# Substitutions in a minibinder against a bacterial nucleotidyltransferase

The target was a nucleotidyltransferase family protein from Enterobacteriaceae.

Target sequence: MTYGIIILAAGTGRRYRQSGGSGEKLLAHYPDAAGNPQPLLALTLANACETAMPVRVVCRPENAEIQALVQRAGAQTTLLASRGSGESIAAGVKAMPDMDGWLIVPGDMGWVTAQDYLRVSQALNQGHHQVRLACANKPGHPVGFTADYRQALMALSGDDGAKRLLNRETLLILQAPERVIRDADWFRAQD

Starting binder sequence: QSSEEFFEESFEKFLKEFFQLFEFFLRLVEKHGNPKSFERFFREFIEDFLFNFSEFIKQIFEYQQ

In silico complex, binder last:
Amino acid sequence: MTYGIIILAAGTGRRYRQSGGSGEKLLAHYPDAAGNPQPLLALTLANACETAMPVRVVCRPENAEIQALVQRAGAQTTLLASRGSGESIAAGVKAMPDMDGWLIVPGDMGWVTAQDYLRVSQALNQGHHQVRLACANKPGHPVGFTADYRQALMALSGDDGAKRLLNRETLLILQAPERVIRDADWFRAQD
Amino acid sequence: QSSEEFFEESFEKFLKEFFQLFEFFLRLVEKHGNPKSFERFFREFIEDFLFNFSEFIKQIFEYQQ
């Protein structure tokens, strides 16, 4: 069973800038596990690449610095002037057609570890068709789907990612540490 | 299901998860082979272990309610 990781990095950053952020959210620096400052997307990429699964980043054509960062990490890019996270997921799945499933993570979730991805992929291997991590009552990432969802994922549009495909009776929710809900906004709120 | 059977099932699941975490940690340490990587991966392993242990204890406590 082979799963691909889709990192969503084609957003325009409106929410980040409306909350007071400056510049490009995914290039802002955050401490890695050793305390060294790194671009946020670099943290996400490093963890995803530790899984040895194929990694693909959906990013905007105008974001040359993000594209260079992805290339330095040894991951692949899909360029999309995306109008929403649903469209970005669809593009990522279309670019990885030969997978048995996909794990989806926002690019600003730099603290999701390789083990977090592997817990999701292992649950898909055990016969679950939709899997996500959560911390208490808060939904987290990655979110995983088997190839049974290929056509539904490819048909996604809008701003709600894959949310409409999640079915309470089918979805396996795995409890996980707080890191799986940690994004740039969570980290800034700790200040 | 008896309390003893539930404990045994839950503990067996916890042990399986522990060995999977430890095996993965060893693979990462082996792959990277330096002190900074060891410290990072050990911290991640401990965080996961403590979380899984907490979930195991919580399941036992909730079963007894």

Every judgment of binding here came from a prediction of the interface, with structures and outcomes alike computed rather than measured.

## 1. F51D

In the binder's second helix, F51 lay against target Q175, A176 and P177. With aspartate in its place, predicted affinity fell sharply. The variant could not be placed reliably on the target, probably because a short, charged side chain could not cover the alanine and proline as the ring had.

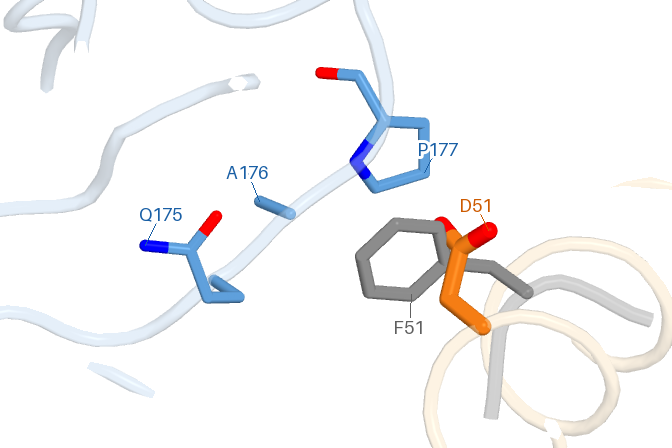
F51D beside target Q175, A176 and P177, with the old side chain gray, the new one orange and target residues blue. Dashes in these pictures mark polar contacts in a single prediction; the description keeps to bonds found in a majority of the models.

## 2. L28N

Asparagine replaced L28, a first-helix residue that only grazed target E50. The variant ranked lower than the starting design. N28 made the same marginal contact, so the contacts did not explain the loss; asparagine's weaker tendency to form helices may have contributed.

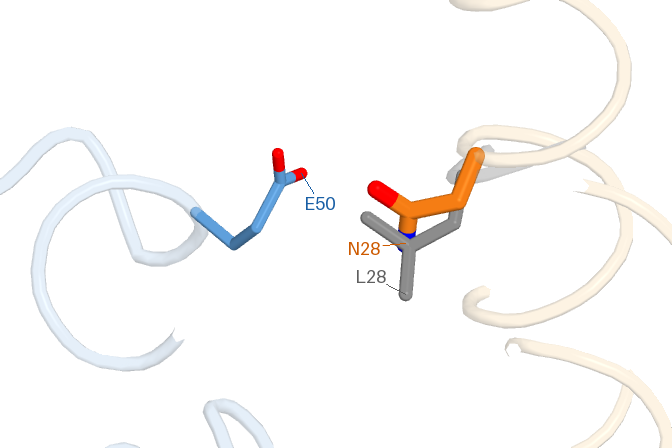
L28N near target E50.

## 3. L28K

The same leucine, at the fringe of target E50, was next changed to lysine. Predicted affinity fell steeply, and no dependable binding arrangement emerged. Although lysine might have complemented the glutamate's charge, the position appeared to prefer leucine's compact hydrocarbon.

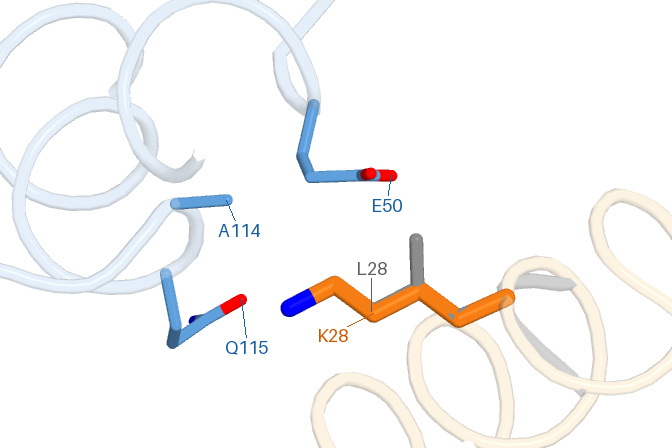
L28K overlaid on the earlier pose, with target E50, A114 and Q115.

## 4. L21N

L21, which rested on target Q115 from the first helix, became asparagine. The ranking hardly moved, and leucine was retained. N21 only brushed Q115, suggesting that this packing contributed little in the starting pose.

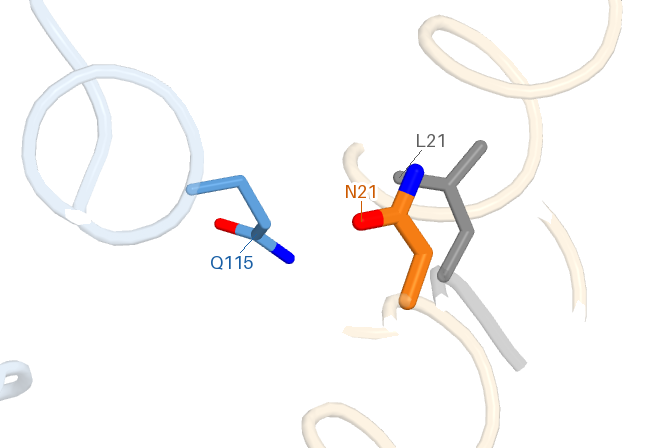
L21N beside target Q115.

## 5. D48Y

On the second helix, D48 formed a salt bridge with target R179 but also sat near the like charge of target D116. Substituting tyrosine made predicted affinity rise, and this variant became the working design.

Y48 packed against target Q115, D116, R119 and P177 and hydrogen-bonded to D116 and R119. Relief of the repulsion, together with a broad ring bearing a hydroxyl, probably outweighed the lost salt bridge. The binder also shifted: its Q20 met target Q122, while its L21 and F24 reached target R119 and left Q115 and A114, respectively. Binder K31 lost its salt bridge to target E50.

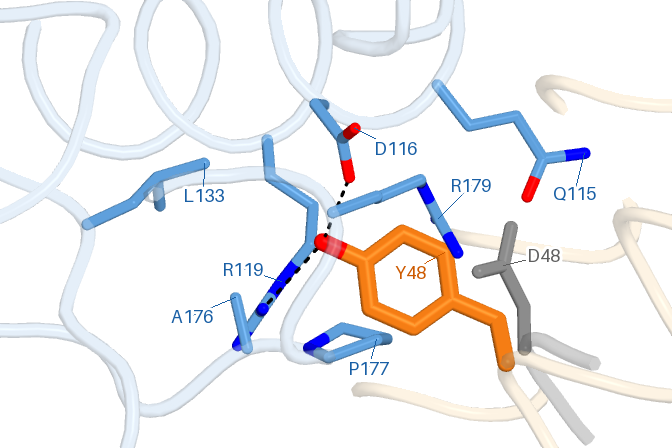
D48Y among target Q115, D116, R119, P177 and R179.

## 6. L28M

In the shifted pose, binder L28 nestled against target A114 and L118. A variant with methionine there ranked far below the working design and had no reliable pose. Nonpolar character alone seemed insufficient, and leucine's branched shape may have fitted better than a longer, flexible chain.

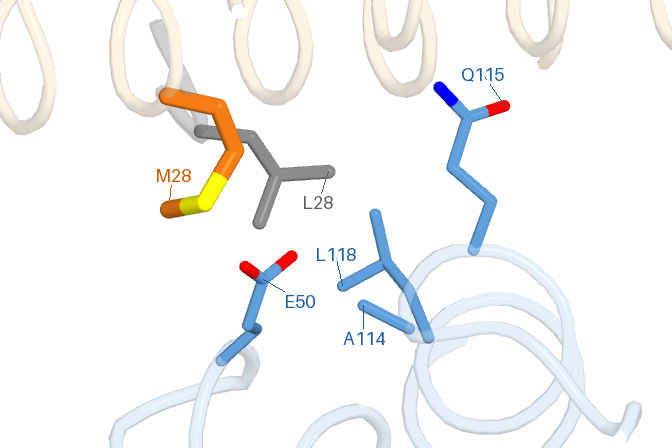
L28M with target E50, A114, Q115 and L118.

## 7. F24W, L28Y and Y48D

Three substitutions came together. Tryptophan replaced first-helix F24, which touched target L118, R119 and Q122; tyrosine replaced L28, on target A114 and L118; and Y48, hydrogen-bonded to target D116 and R119, reverted to aspartate. A large fall in predicted affinity followed.

W24 met target Q115 and L118, Y28 kept only A114, and D48 recovered the salt bridge to target R179 at the expense of the tyrosine's contacts. Binder L21 and H32 returned to their starting partners. The reversion probably accounted for some of the loss, but its effect could not be separated from those of the bulkier rings.

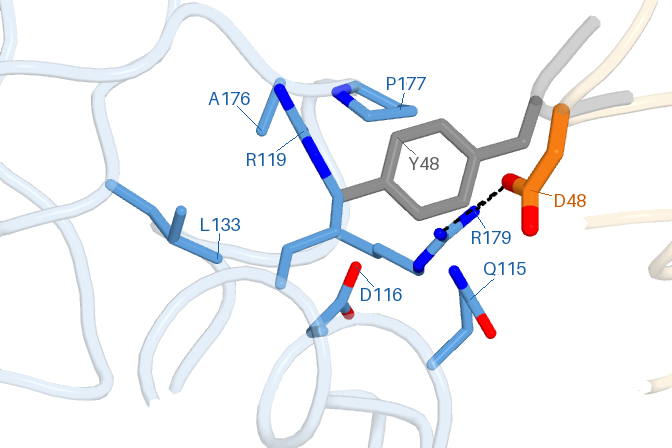
Y48D among target Q115, D116, R119, P177 and R179.

## 8. L28Q

Glutamine was tried in place of L28, against target A114 and L118. This variant ranked far lower, and its position on the target was uncertain. A polar amide was presumably a poor partner for those hydrocarbon side chains, consistent with the preference for leucine seen so far.

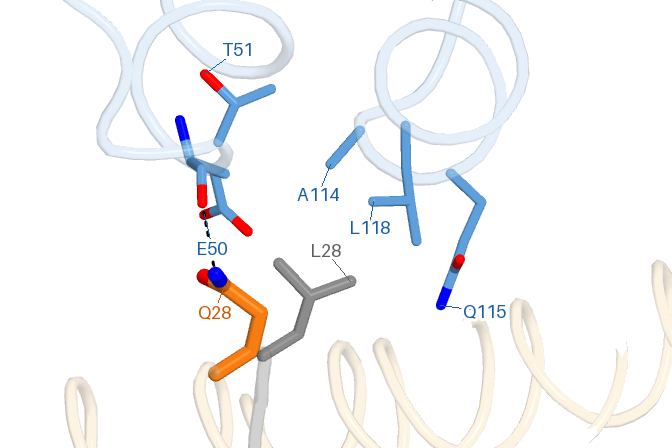
L28Q with target E50, T51, A114, Q115 and L118.

## 9. Y48K

Binder Y48, which spanned target Q115, D116, R119 and P177, was changed to lysine. Predicted affinity fell. The binder took a different pose, in which K48 hydrogen-bonded to the backbone of target H29 and lay against target Y30 and F187. A charge opposite to that of D116 was apparently no replacement for the tyrosine's fit.

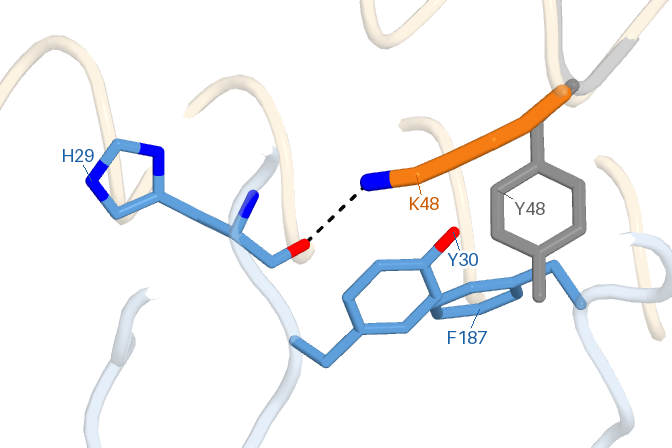
Y48K beside target H29, Y30 and F187, with the old binder overlaid on the new pose.

## 10. F24K, F41R and E55N

Lysine replaced F24, which contacted target L118, R119 and Q122. On the second helix, arginine replaced F41, which leaned on target E50, and asparagine replaced E55, which scarcely reached target Q175. The combination ranked much lower and yielded no trustworthy pose. Exchanging two aromatic rings for charged chains may have disrupted nonpolar packing, although no single substitution could be blamed.

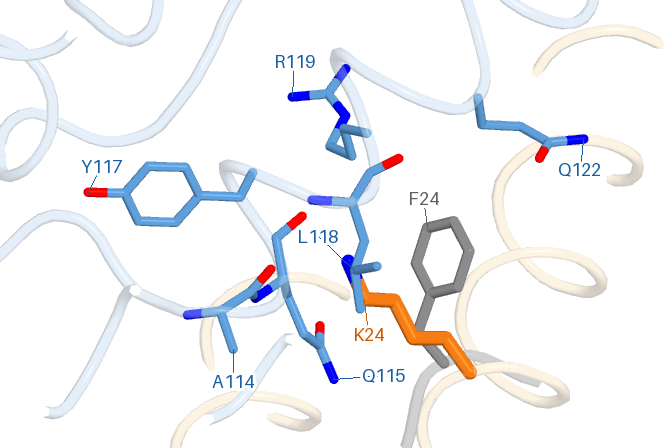
F24K overlaid on the earlier pose, near target Q115, L118, R119 and Q122.

## 11. F24I

This time F24 alone was changed, its ring on target L118, R119 and Q122 giving way to isoleucine. The variant ranked higher and took over as the working design, with Y48 retained.

I24 packed against target Q115, L118 and R119. Target Q115 also gained a contact with binder L28 and a backbone hydrogen bond with binder F41, while binder R40 left target A33. The smaller, still nonpolar side chain may have let both helices settle closer around Q115.

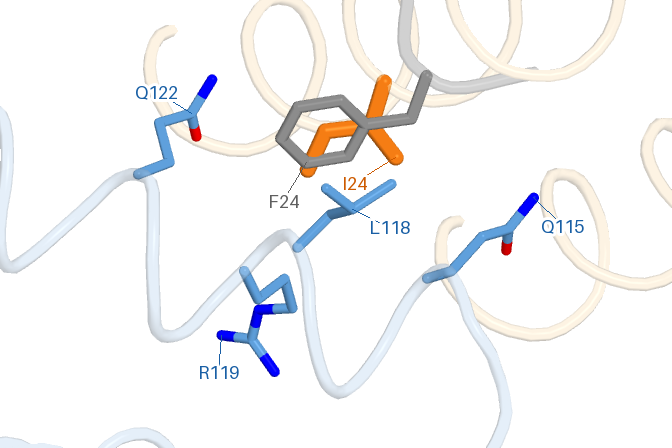
F24I against target Q115, L118, R119 and Q122.

## 12. Y48R

Y48 now covered target Q115, D116, R119, A176 and P177 and hydrogen-bonded to D116. When it became arginine, predicted affinity fell markedly. No convincing pose was found. Like lysine, arginine lacked the aromatic ring and may have been repelled by target R119.

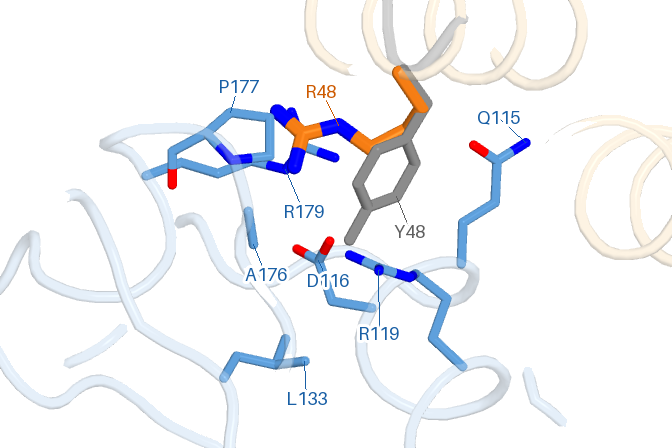
Y48R overlaid on the earlier pose, near target D116, R119, P177 and R179.

## 13. Q20D, F41Y and E44I

On the first helix, Q20, in contact with target Q122, became aspartate. On the second, F41, against target E50, became tyrosine, and E44, against target T113, became isoleucine. Predicted affinity rose, and all three substitutions entered the working design.

D20 kept the Q122 contact, adding a backbone hydrogen bond there and a hydrogen bond to target Q126, which also bonded to binder K16. Y41 preserved the phenylalanine's contacts and gained a hydrogen bond to target E50. I44 touched both T113 and Q115 of the target. The added hydrogen bonds and wider packing were plausible contributors, but none of these substitutions was tested alone.

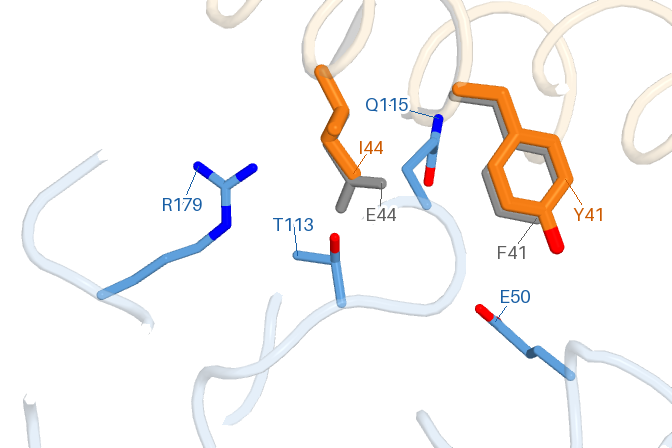
F41Y and E44I with target E50, T113, Q115 and R179.

## 14. E23S

Serine replaced E23, a first-helix residue hydrogen-bonded to target Q122. Predicted affinity was essentially unchanged, and the working design kept glutamate. The shorter S23 made only glancing contact with Q122, suggesting that the bond was worth little, as is common where water competes for polar groups.

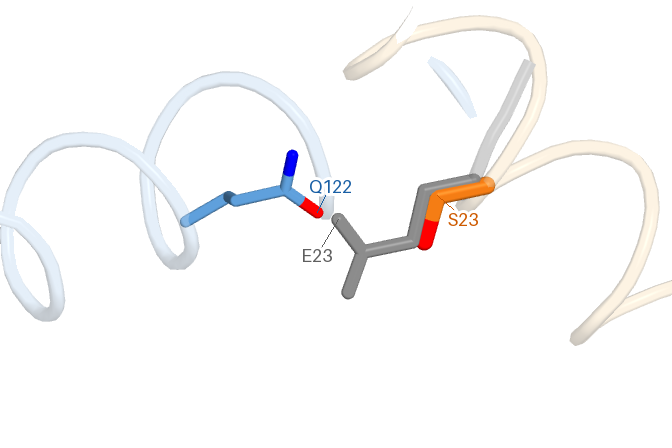
E23S beside target Q122.

## 15. R27K

R27, on the first helix, had no persistent contact with the target. Its lysine variant ranked about level with the working design, so arginine stayed. K27 found no lasting partner either, and a substitution that preserved the charge probably left the interface undisturbed.

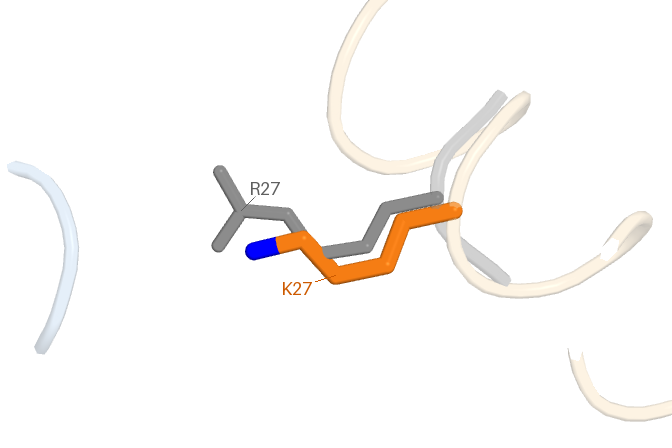
R27K, with no target residue near enough to be drawn.

## The final design and what the predictions favored

The best design was variant 13, which carried Q20D, F24I, F41Y, E44I and D48Y. It ranked far above the starting design, and its interface was predicted with confidence.

Final binder sequence: QSSEEFFEESFEKFLKEFFDLFEIFLRLVEKHGNPKSFERYFRIFIEYFLFNFSEFIKQIFEYQQ

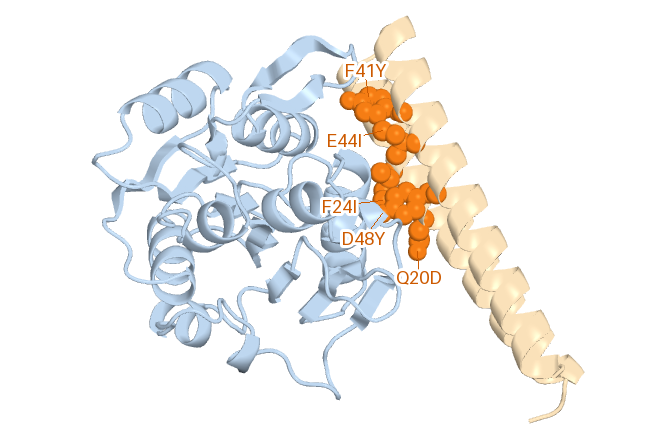
The final complex, with the target pale blue, the binder pale orange and side chains that differ from the start as orange spheres.

On the first helix, the predictions favored branched, nonpolar side chains facing the target helix that bears A114, Q115, L118 and R119: isoleucine at binder position 24 and leucine at 28. On the second helix they favored aromatic rings, with tyrosine at 48 reaching target D116, R119 and P177, and phenylalanine at 51 covering target Q175 to P177. Binder D20, Y41 and I44 were favored as a group, whereas positions 21, 23 and 27 each tolerated the one substitution tried.

The predictions argued against charged residues at binder position 48, aspartate at 51, and polar, charged or even methionine replacements for L28. At these positions, close packing by a suitably shaped side chain appeared to count for more than a possible salt bridge.